Designing a minibinder against a Chromatiales uroporphyrinogen III synthase domain

A phenylalanine in a loop, with a tyrosine and an arginine just before it, is the most distinctive residue of this site. Elsewhere the surface carries several more arginines, a lysine and a few glutamates. The target is a tetrapyrrole biosynthesis uroporphyrinogen III synthase domain-containing protein from Chromatiales, and the binder is a helical miniprotein of 86 residues. All structures and effects described here come from computation, not from experiment.

Target sequence: MSTPELPQNYTGRRIALPETRQLDVLAGLFERRGAEVLRCPLVSIHDAPDQAPIRLWLDRFLTDPAIGDLILLTGEGVKRLHAAAERFGLAEAFLDRLAHTRLIARGPKPGRTLKQWNITPAIQAEIPTSEGIIATLRQMDDLAPEVGVVLYGTEPNRPLIDAITALGRVPVAVAPYIYATESETEAVTQLISAMAAGEIDAMTFTSQPQIKRLKTVAEKTGMTEELSRGLDRTIIAAIGPVMADTLRAMDIRVDVMPEDRYFMRPLVDALAEKLAETPVDRG

Starting binder: SETMKERLARLERGLAILRQKGDPEVLAEYIALFRFTKKIYREYEEEARRNGGLENNPEIRELVKEFNEAFEEAMDFLEDYDEMQQ

A model of the two together, with the target as the first chain:
Amino acid sequence: MSTPELPQNYTGRRIALPETRQLDVLAGLFERRGAEVLRCPLVSIHDAPDQAPIRLWLDRFLTDPAIGDLILLTGEGVKRLHAAAERFGLAEAFLDRLAHTRLIARGPKPGRTLKQWNITPAIQAEIPTSEGIIATLRQMDDLAPEVGVVLYGTEPNRPLIDAITALGRVPVAVAPYIYATESETEAVTQLISAMAAGEIDAMTFTSQPQIKRLKTVAEKTGMTEELSRGLDRTIIAAIGPVMADTLRAMDIRVDVMPEDRYFMRPLVDALAEKLAETPVDRG
Amino acid sequence: SETMKERLARLERGLAILRQKGDPEVLAEYIALFRFTKKIYREYEEEARRNGGLENNPEIRELVKEFNEAFEEAMDFLEDYDEMQQ
Repeated sequence: MSTPELPQNYTGRRIALPETRQLDVLAGLFERRGAEVLRCPLVSIHDAPDQAPIRLWLDRFLTDPAIGDLILLTGEGVKRLHAAAERFGLAEAFLDRLAHTRLIARGPKPGRTLKQWNITPAIQAEIPTSEGIIATLRQMDDLAPEVGVVLYGTEPNRPLIDAITALGRVPVAVAPYIYATESETEAVTQLISAMAAGEIDAMTFTSQPQIKRLKTVAEKTGMTEELSRGLDRTIIAAIGPVMADTLRAMDIRVDVMPEDRYFMRPLVDALAEKLAETPVDRG
Repeated sequence: SETMKERLARLERGLAILRQKGDPEVLAEYIALFRFTKKIYREYEEEARRNGGLENNPEIRELVKEFNEAFEEAMDFLEDYDEMQQ
């Protein structure tokens, strides 16, 4: 019967988002207003290339009751670990084990991922950072002798591992996924080409790596002139004054910035107002 | 259940952590989120004082919703930044 009352003030607009971890949230803000979003994430997320350590960890977790606590750093780690368990035929046992293990989440994202299985972490760090999870652990006087840790990437997270060890406990770590950049080159060159062709109405910048990656790929692929033309033809929106200063230091015009609220929703609102001054007609 | 005031205190502790990281771009973005969340809380306090009735006031309910959304965005920001530190 009734529909959402969000203004459809992005209908007919193509918006490029060179974003990483907030991509779906930001894209959703544009898409709910009628935009076509071109997603160009800075990094790709892949299962860890060597699955044998993942299998060994799962076997240990499922059979060793001494692992009485499990630290969850990310929602993606939960997702990827469950997917690995599925591939090994262990998914049902894994979920049952999670439901009977004290889960310690660094922040809200592991819990959001676990919600689909009606599992809620018993403990969430007050501040969703490495410092926050370590502070939580130091306040606990009943940590299990062995503490599982779902890490990510190729780095060991030395501060967290050392903190567990300093508490006299044995860290039992697994890293189910890594960040990789190989797919980004093709997507980035396609984005640069679309911008140079005038096919993109606006592009948002929320952090310095976004523009640095565009420039790096353009240099690597001989597309520096195309990137310059694309930036000239595209409305450039910056999340706030630090991002705007960064862009301007690189001789990139900033057309839109929120007045005094430097986060995603005000950015989307400010860009809509700017685009309303420009007809949907790219040439 | 955690109060809005307690949630603001958590965000303030998050600010102290970010100041130690030495990333002015990230710090400025978080400060903006924190200030916005505080502004909503101040508006909530003013509206609550002015009305006398809390749970049935549509403006109070909207301010609580906006506060919770802003708080969650700030917490997500901290979590996402920490993820990127590797």

Binder helix 1 lies along target Glu126, Ile127 and Glu131. Helix 2 runs past target Gln208 and Ile239 to the loop holding that phenylalanine, Phe263. The acidic end of helix 3 sits among target Arg21, Arg106, Lys109 and Arg112. Each design below makes one mutation in the binder and is compared with the current lead, which at first is the starting sequence.

The first design, p.Glu25Gly in helix 2, is predicted to be neutral. Binder Glu25 hydrogen bonds to the backbone of target Gln208 and rests against that residue and Val242. Glycine keeps only a glancing contact with target Val242, which binder Glu29 now also reaches. The hydrogen bond seems dispensable, or the neighbor makes up for it. The lead does not change.

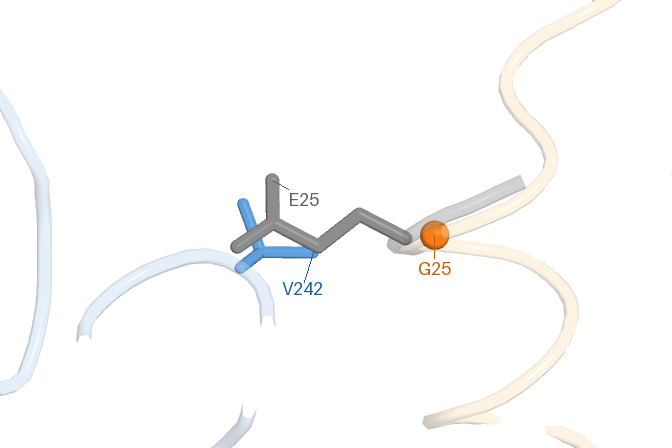
p.Glu25Gly near target Val242, with the old binder laid onto the new pose; in the close-ups the old side chain is gray, the new one orange and target residues blue. Dashes in these pictures mark polar contacts in a single prediction; the text follows the consensus of the predictions, so the two can differ.

With p.Glu79Leu in helix 3, predicted binding is much weaker. Binder Glu79 lies against target Gly107, Lys109 and Pro128 and hydrogen bonds to the Lys109 backbone. With leucine the model cannot place the binder reliably, so there are no new contacts to read. A greasy side chain may be a poor match for a spot offering a polar backbone group. Glu79 stays.

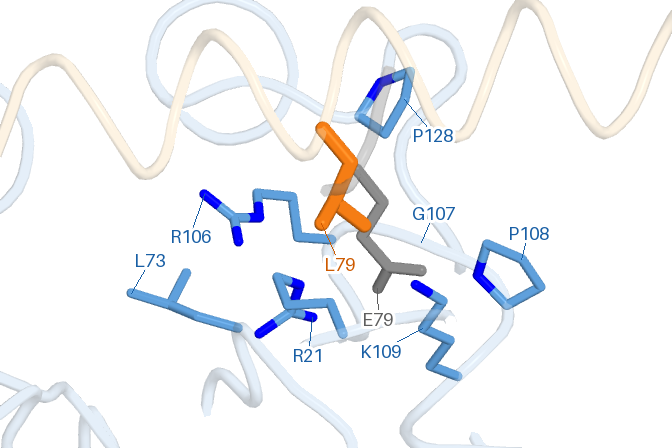
p.Glu79Leu among target Gly107, Pro108, Lys109 and Pro128.

At the same position, p.Glu79Met is computed to be strongly unfavorable, again without a trustworthy binding pose. Methionine is flexible and unbranched, much like glutamate in outline, but cannot reproduce the carboxylate's bond to the target Lys109 backbone. Similar shape is apparently not enough, and the mutation is dropped.

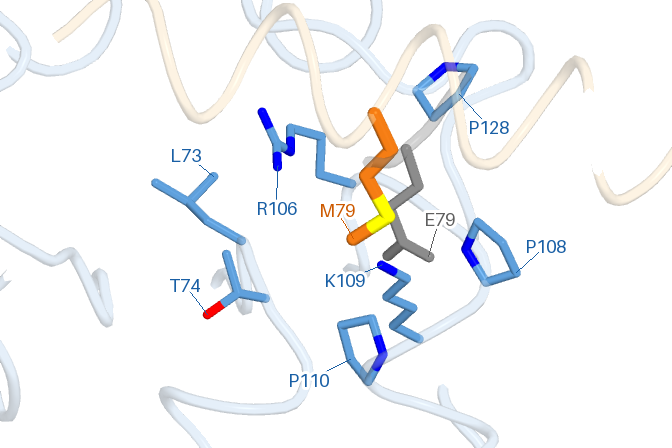
p.Glu79Met with target Pro108, Lys109, Pro110 and Pro128.

Back in helix 2, p.Phe36Gln leaves predicted binding essentially unchanged. Binder Phe36 leans on target Arg261 and Phe263, whereas glutamine touches Tyr262 and Phe263 and hydrogen bonds to the Tyr262 backbone. The rest of the helix readjusts. Binder Glu25 gains a salt bridge to target Lys212 and Glu29 bonds to the target Gln208 backbone, but binder Glu25, Ala32 and Leu33 lose nonpolar contacts and Lys39 comes near the similarly charged target Arg261. These gains and losses plausibly cancel, and the lead keeps Phe36.

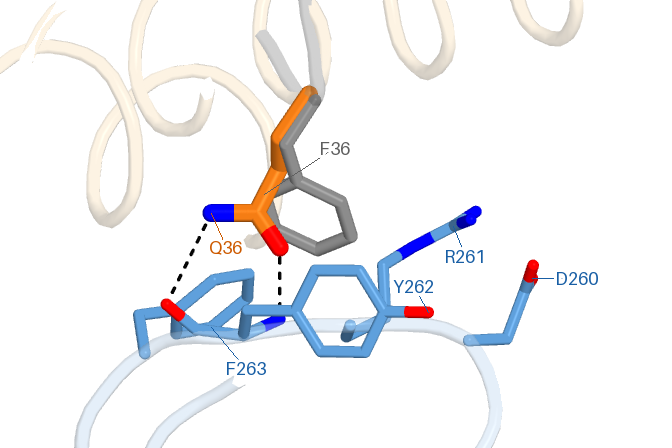
p.Phe36Gln beside target Arg261, Tyr262 and Phe263, with the old binder laid onto the new pose.

The p.Asp82Ile design, near the end of helix 3, is far less likely to bind, by the model. Binder Asp82 forms a salt bridge with target Arg106, sits against Thr129, and hydrogen bonds to both the backbone and side chain of Ser130. Isoleucine can supply none of those polar interactions, which probably explains why no dependable complex emerges. It is not kept.

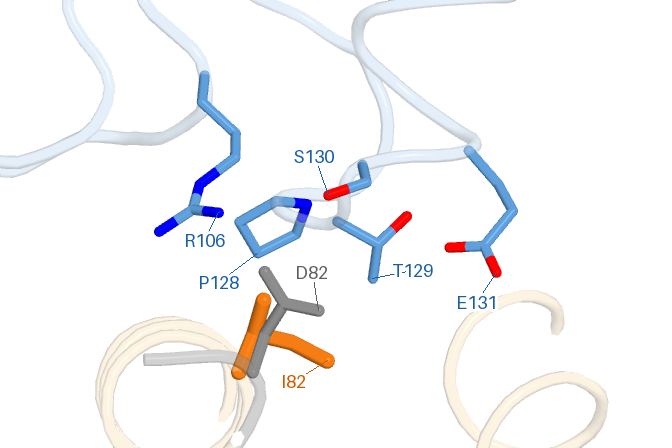
p.Asp82Ile facing target Arg106, Thr129 and Ser130.

One residue along, p.Glu83Arg is predicted to be deleterious. Binder Glu83 pairs with target Arg21, touches Thr74 and Tyr152, and bonds to Tyr152 through its own backbone. Arginine preserves the contacts with target Thr74 and Tyr152 and adds a hydrogen bond to Tyr179, but loses Arg21. Farther off, binder Glu25 leaves target Val242. The new bond seems a poor trade for a salt bridge, so Glu83 remains.

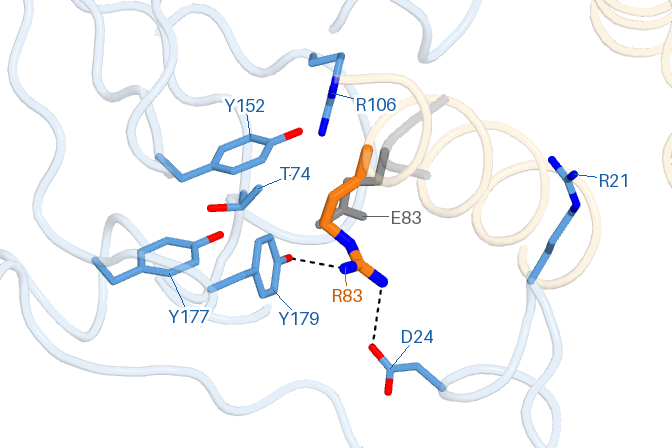
p.Glu83Arg among target Arg21, Thr74, Tyr152 and Tyr179.

Predicted binding is reduced by p.Glu29Asp in helix 2. Binder Glu29 reaches target Ile239, while aspartate, one methylene shorter, only grazes Pro241. Binder Ala32 also loses touch with target Tyr262. Since the charge is the same, the likely problem is reach, and the lead is left alone.

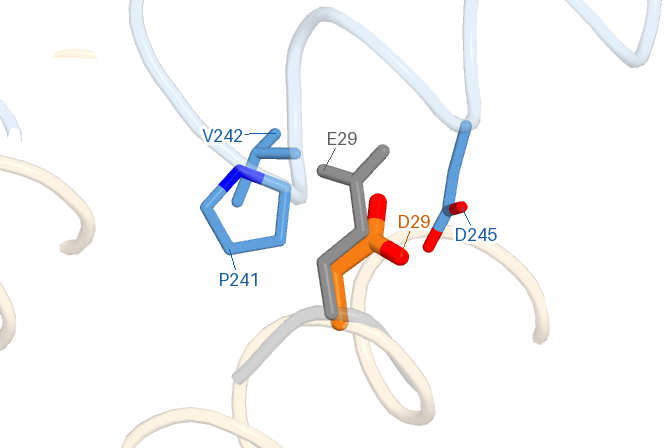
p.Glu29Asp near target Pro241, Val242 and Asp245, with the old binder laid onto the new pose.

For p.Glu79Ile, the computed effect is strongly unfavorable, and the binder's placement becomes uncertain. Isoleucine has no polar group to offer the target Lys109 backbone, and its beta branch puts bulk close to the binder helix. This is consistent with leucine and methionine, and the mutation is set aside.

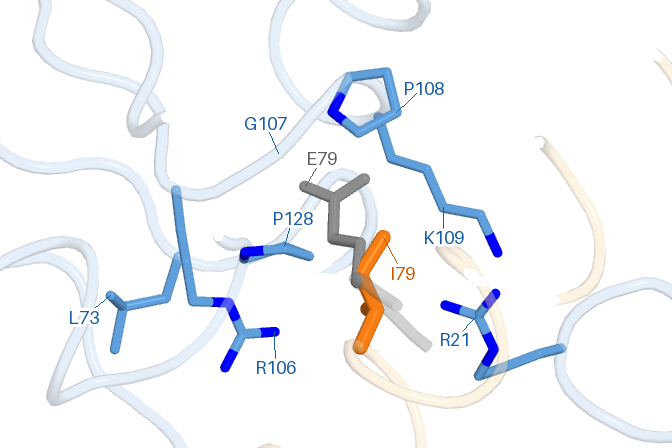
p.Glu79Ile with target Gly107, Pro108, Lys109 and Pro128.

The p.Glu83Val design has weaker predicted binding. Valine touches target Arg21, Tyr152 and Tyr179 and keeps the backbone hydrogen bond to Tyr152, but the Arg21 salt bridge and the Thr74 contact are gone. Both replacements at position 83 remove the negative charge and both lose ground, which suggests the acid matters in this basic neighborhood. The lead retains it.

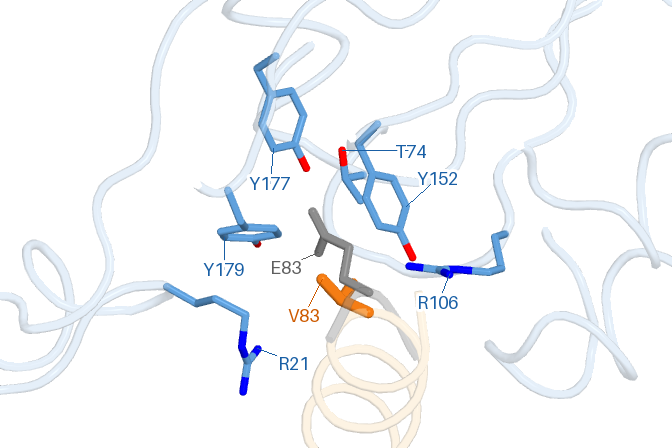
p.Glu83Val beside target Arg21, Tyr152 and Tyr179.

Reversing a charge with p.Asp82Arg is predicted to be highly deleterious, and the model finds no convincing way to dock the binder. The mutation removes the carboxylate that engages target Arg106 and Ser130 and substitutes a long cation. Target Glu131 is nearby as a possible partner, but that apparently cannot offset the loss. Arginine is discarded.

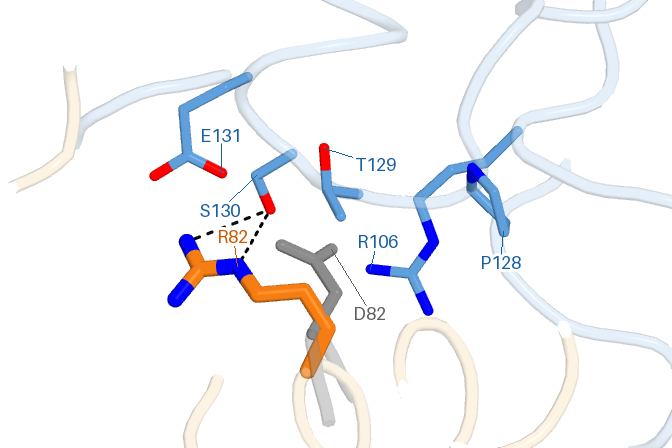
p.Asp82Arg with target Arg106, Ser130 and Glu131.

Removing a side chain with p.Glu79Gly leaves predicted binding about the same. The contacts with target Gly107, Lys109 and Pro128 disappear, and the glycine backbone hydrogen bonds to target Arg106 instead. The large losses with leucine, methionine and isoleucine therefore cannot be blamed simply on the missing glutamate. More likely this spot tolerates an empty space but not a bulky group lacking a suitable polar tip. With nothing gained, Glu79 stays.

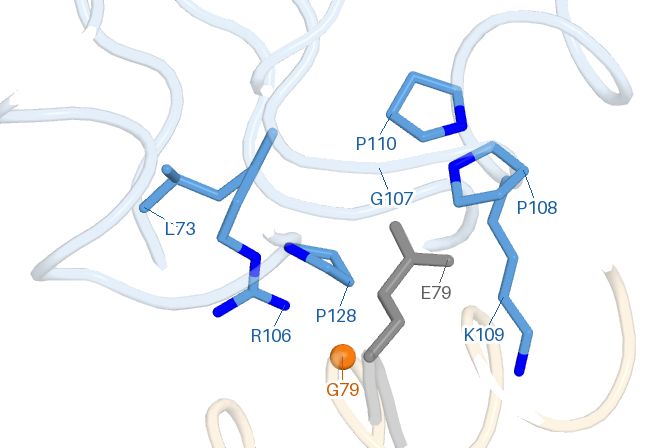
p.Glu79Gly near target Arg106, Gly107, Lys109 and Pro128.

The p.Glu29His design is about as likely to bind as the current lead, by the model. Histidine gives up target Ile239 and lies against Phe263. Taken with the aspartate result, this suggests that position 29 needs a side chain that reaches some nonpolar surface, whether or not it is charged. The lead is unchanged.

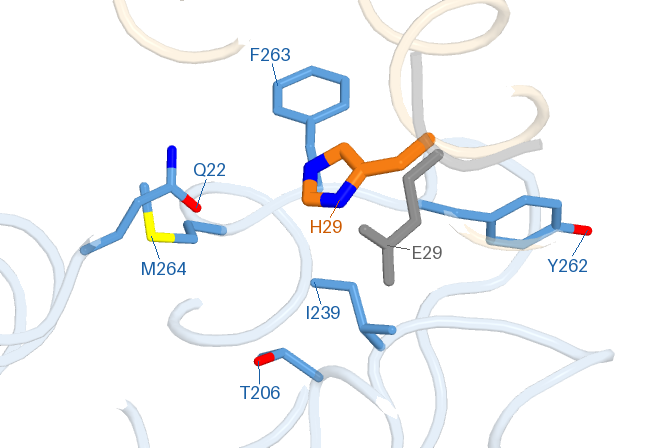
p.Glu29His with target Ile239, Tyr262 and Phe263.

With p.Asp82Glu, predicted binding is improved. Glutamate keeps the salt bridge to target Arg106, the contact with Thr129 and the hydrogen bonds to Ser130, and it is still close to the negative charge of Glu131. The differences appear elsewhere. Binder Glu66 gains a salt bridge to target Arg261 and binder Glu83 gains one to target Lys109, while binder Glu25, Ala32 and Leu33 lose nonpolar contacts. Perhaps the longer side chain holds the same anchor while letting the binder settle differently. This design becomes the current lead.

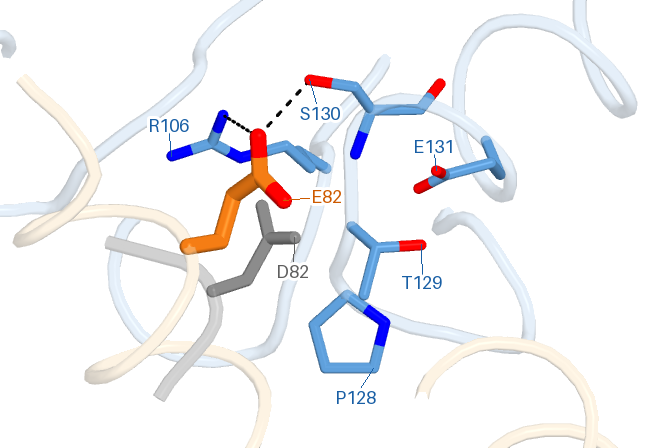
p.Asp82Glu facing target Arg106, Thr129, Ser130 and Glu131.

On that background, p.Glu66Asp in helix 3 is computed to be neutral. Binder Glu66 pairs with target Arg261 and touches Phe263, while the shorter aspartate makes no lasting contact with the target. That salt bridge thus seems to contribute little and is unlikely to explain the previous gain. The lead keeps Glu66.

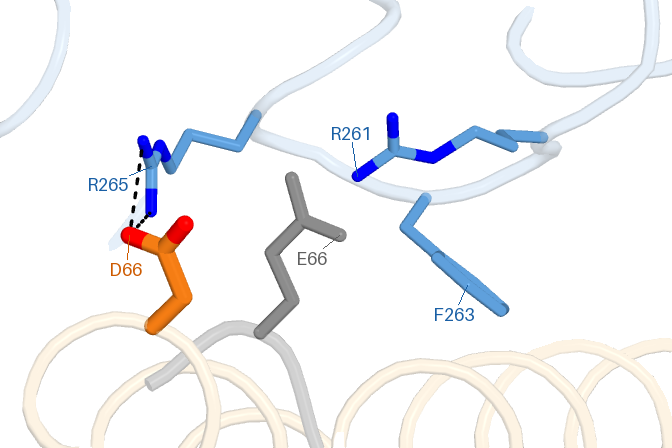
p.Glu66Asp near target Arg261, Phe263 and Arg265.

Predicted binding is also little changed by p.Phe36Asn. In the current lead, binder Phe36 touches target Arg261, Tyr262 and Phe263. Asparagine contacts only Tyr262 and bonds to its backbone, as glutamine does. Meanwhile binder Glu73 gains a backbone hydrogen bond to target Gln22, and binder Phe77 meets target Arg21. An amide appears able to make up for the lost ring without bettering it, so it is not carried forward.

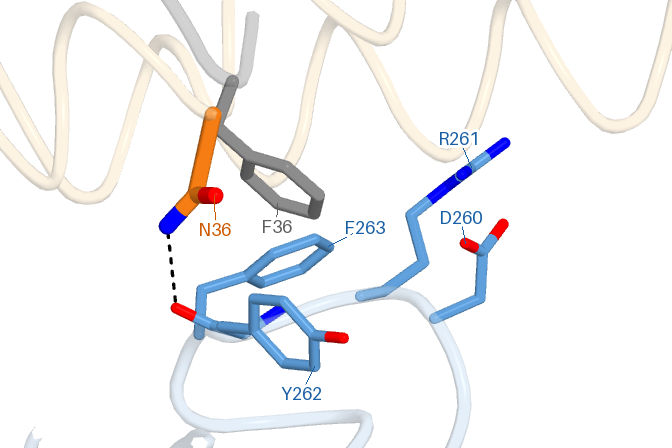
p.Phe36Asn beside target Arg261, Tyr262 and Phe263.

At the same site, p.Phe36Trp is predicted to be beneficial. Tryptophan lies against target Arg261 and Phe263 and no longer touches Tyr262. Binder Leu33 regains target Phe263, binder Glu83 now rests against target Lys109, and binder Met84 reaches target Tyr179, while the salt bridge from binder Glu66 is lost. A broad indole generally suits an arginine and an aromatic ring, though the distant adjustments may share in the gain. This design is the new lead.

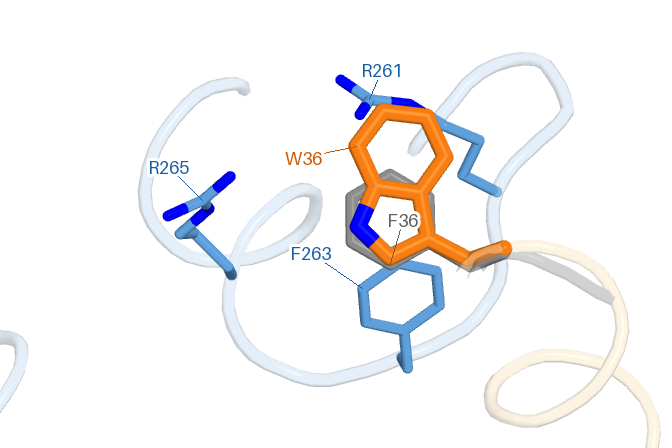
p.Phe36Trp with target Arg261, Phe263 and Arg265, with the old binder laid onto the new pose.

The p.Glu79Arg design shows far weaker predicted binding and gives no reliable pose. In the current lead, binder Glu79 fits against target Gly107, Pro108, Lys109 and Pro128 and still bonds to the Lys109 backbone. Arginine would bring both bulk and positive charge next to that lysine, which fits the pattern of the other large replacements. It is rejected.

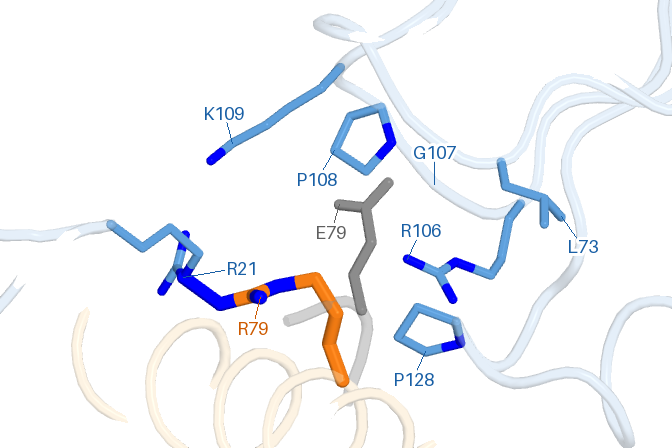
p.Glu79Arg among target Arg106, Gly107, Pro108, Lys109 and Pro128.

The best design overall is p.Phe36Trp + p.Asp82Glu. Its predicted binding is much stronger than that of the starting binder, and the model is confident in its interface.

Final binder: SETMKERLARLERGLAILRQKGDPEVLAEYIALFRWTKKIYREYEEEARRNGGLENNPEIRELVKEFNEAFEEAMDFLEDYEEMQQ

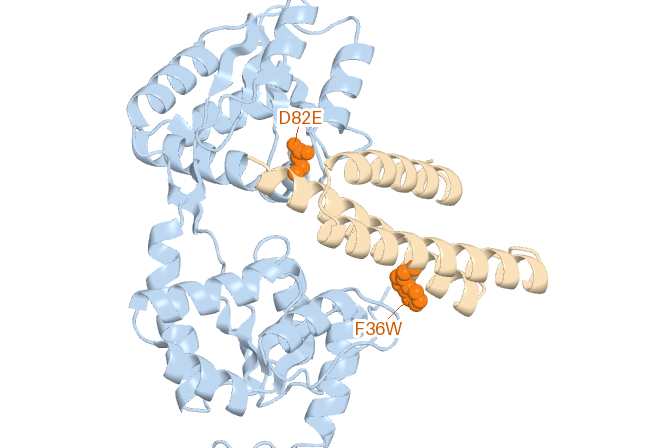
The whole final complex, with the target in pale blue, the binder in pale orange and the mutated side chains Trp36 and Glu82 as orange spheres.

The predictions favor, above all, an acidic end to binder helix 3. Position 82 wants a carboxylate for target Arg106 and Ser130, preferably glutamate. Position 83 does best as glutamate, paired with target Arg21 at the start and Lys109 at the end. Position 79 accepts glutamate or glycine beside the target Gly107 to Lys109 stretch. Avoid hydrophobic residues and arginine at all three.

In helix 2, the model prefers tryptophan at 36 against target Arg261 and Phe263, with phenylalanine or an amide tolerated. Position 29 takes glutamate or histidine, but the shorter aspartate is best avoided. The contacts of binder Glu25 and Glu66 appear optional. Binder Arg10, Arg13, Ile17 and Lys21 cover target Glu126, Ile127 and Glu131, binder Met75 and Leu78 flank target Pro128, and binder Asp76 and Asp80 pair with target Arg112 and Lys109. These contacts appear in both the starting and final models, but the positions are never mutated, so their individual worth is untested.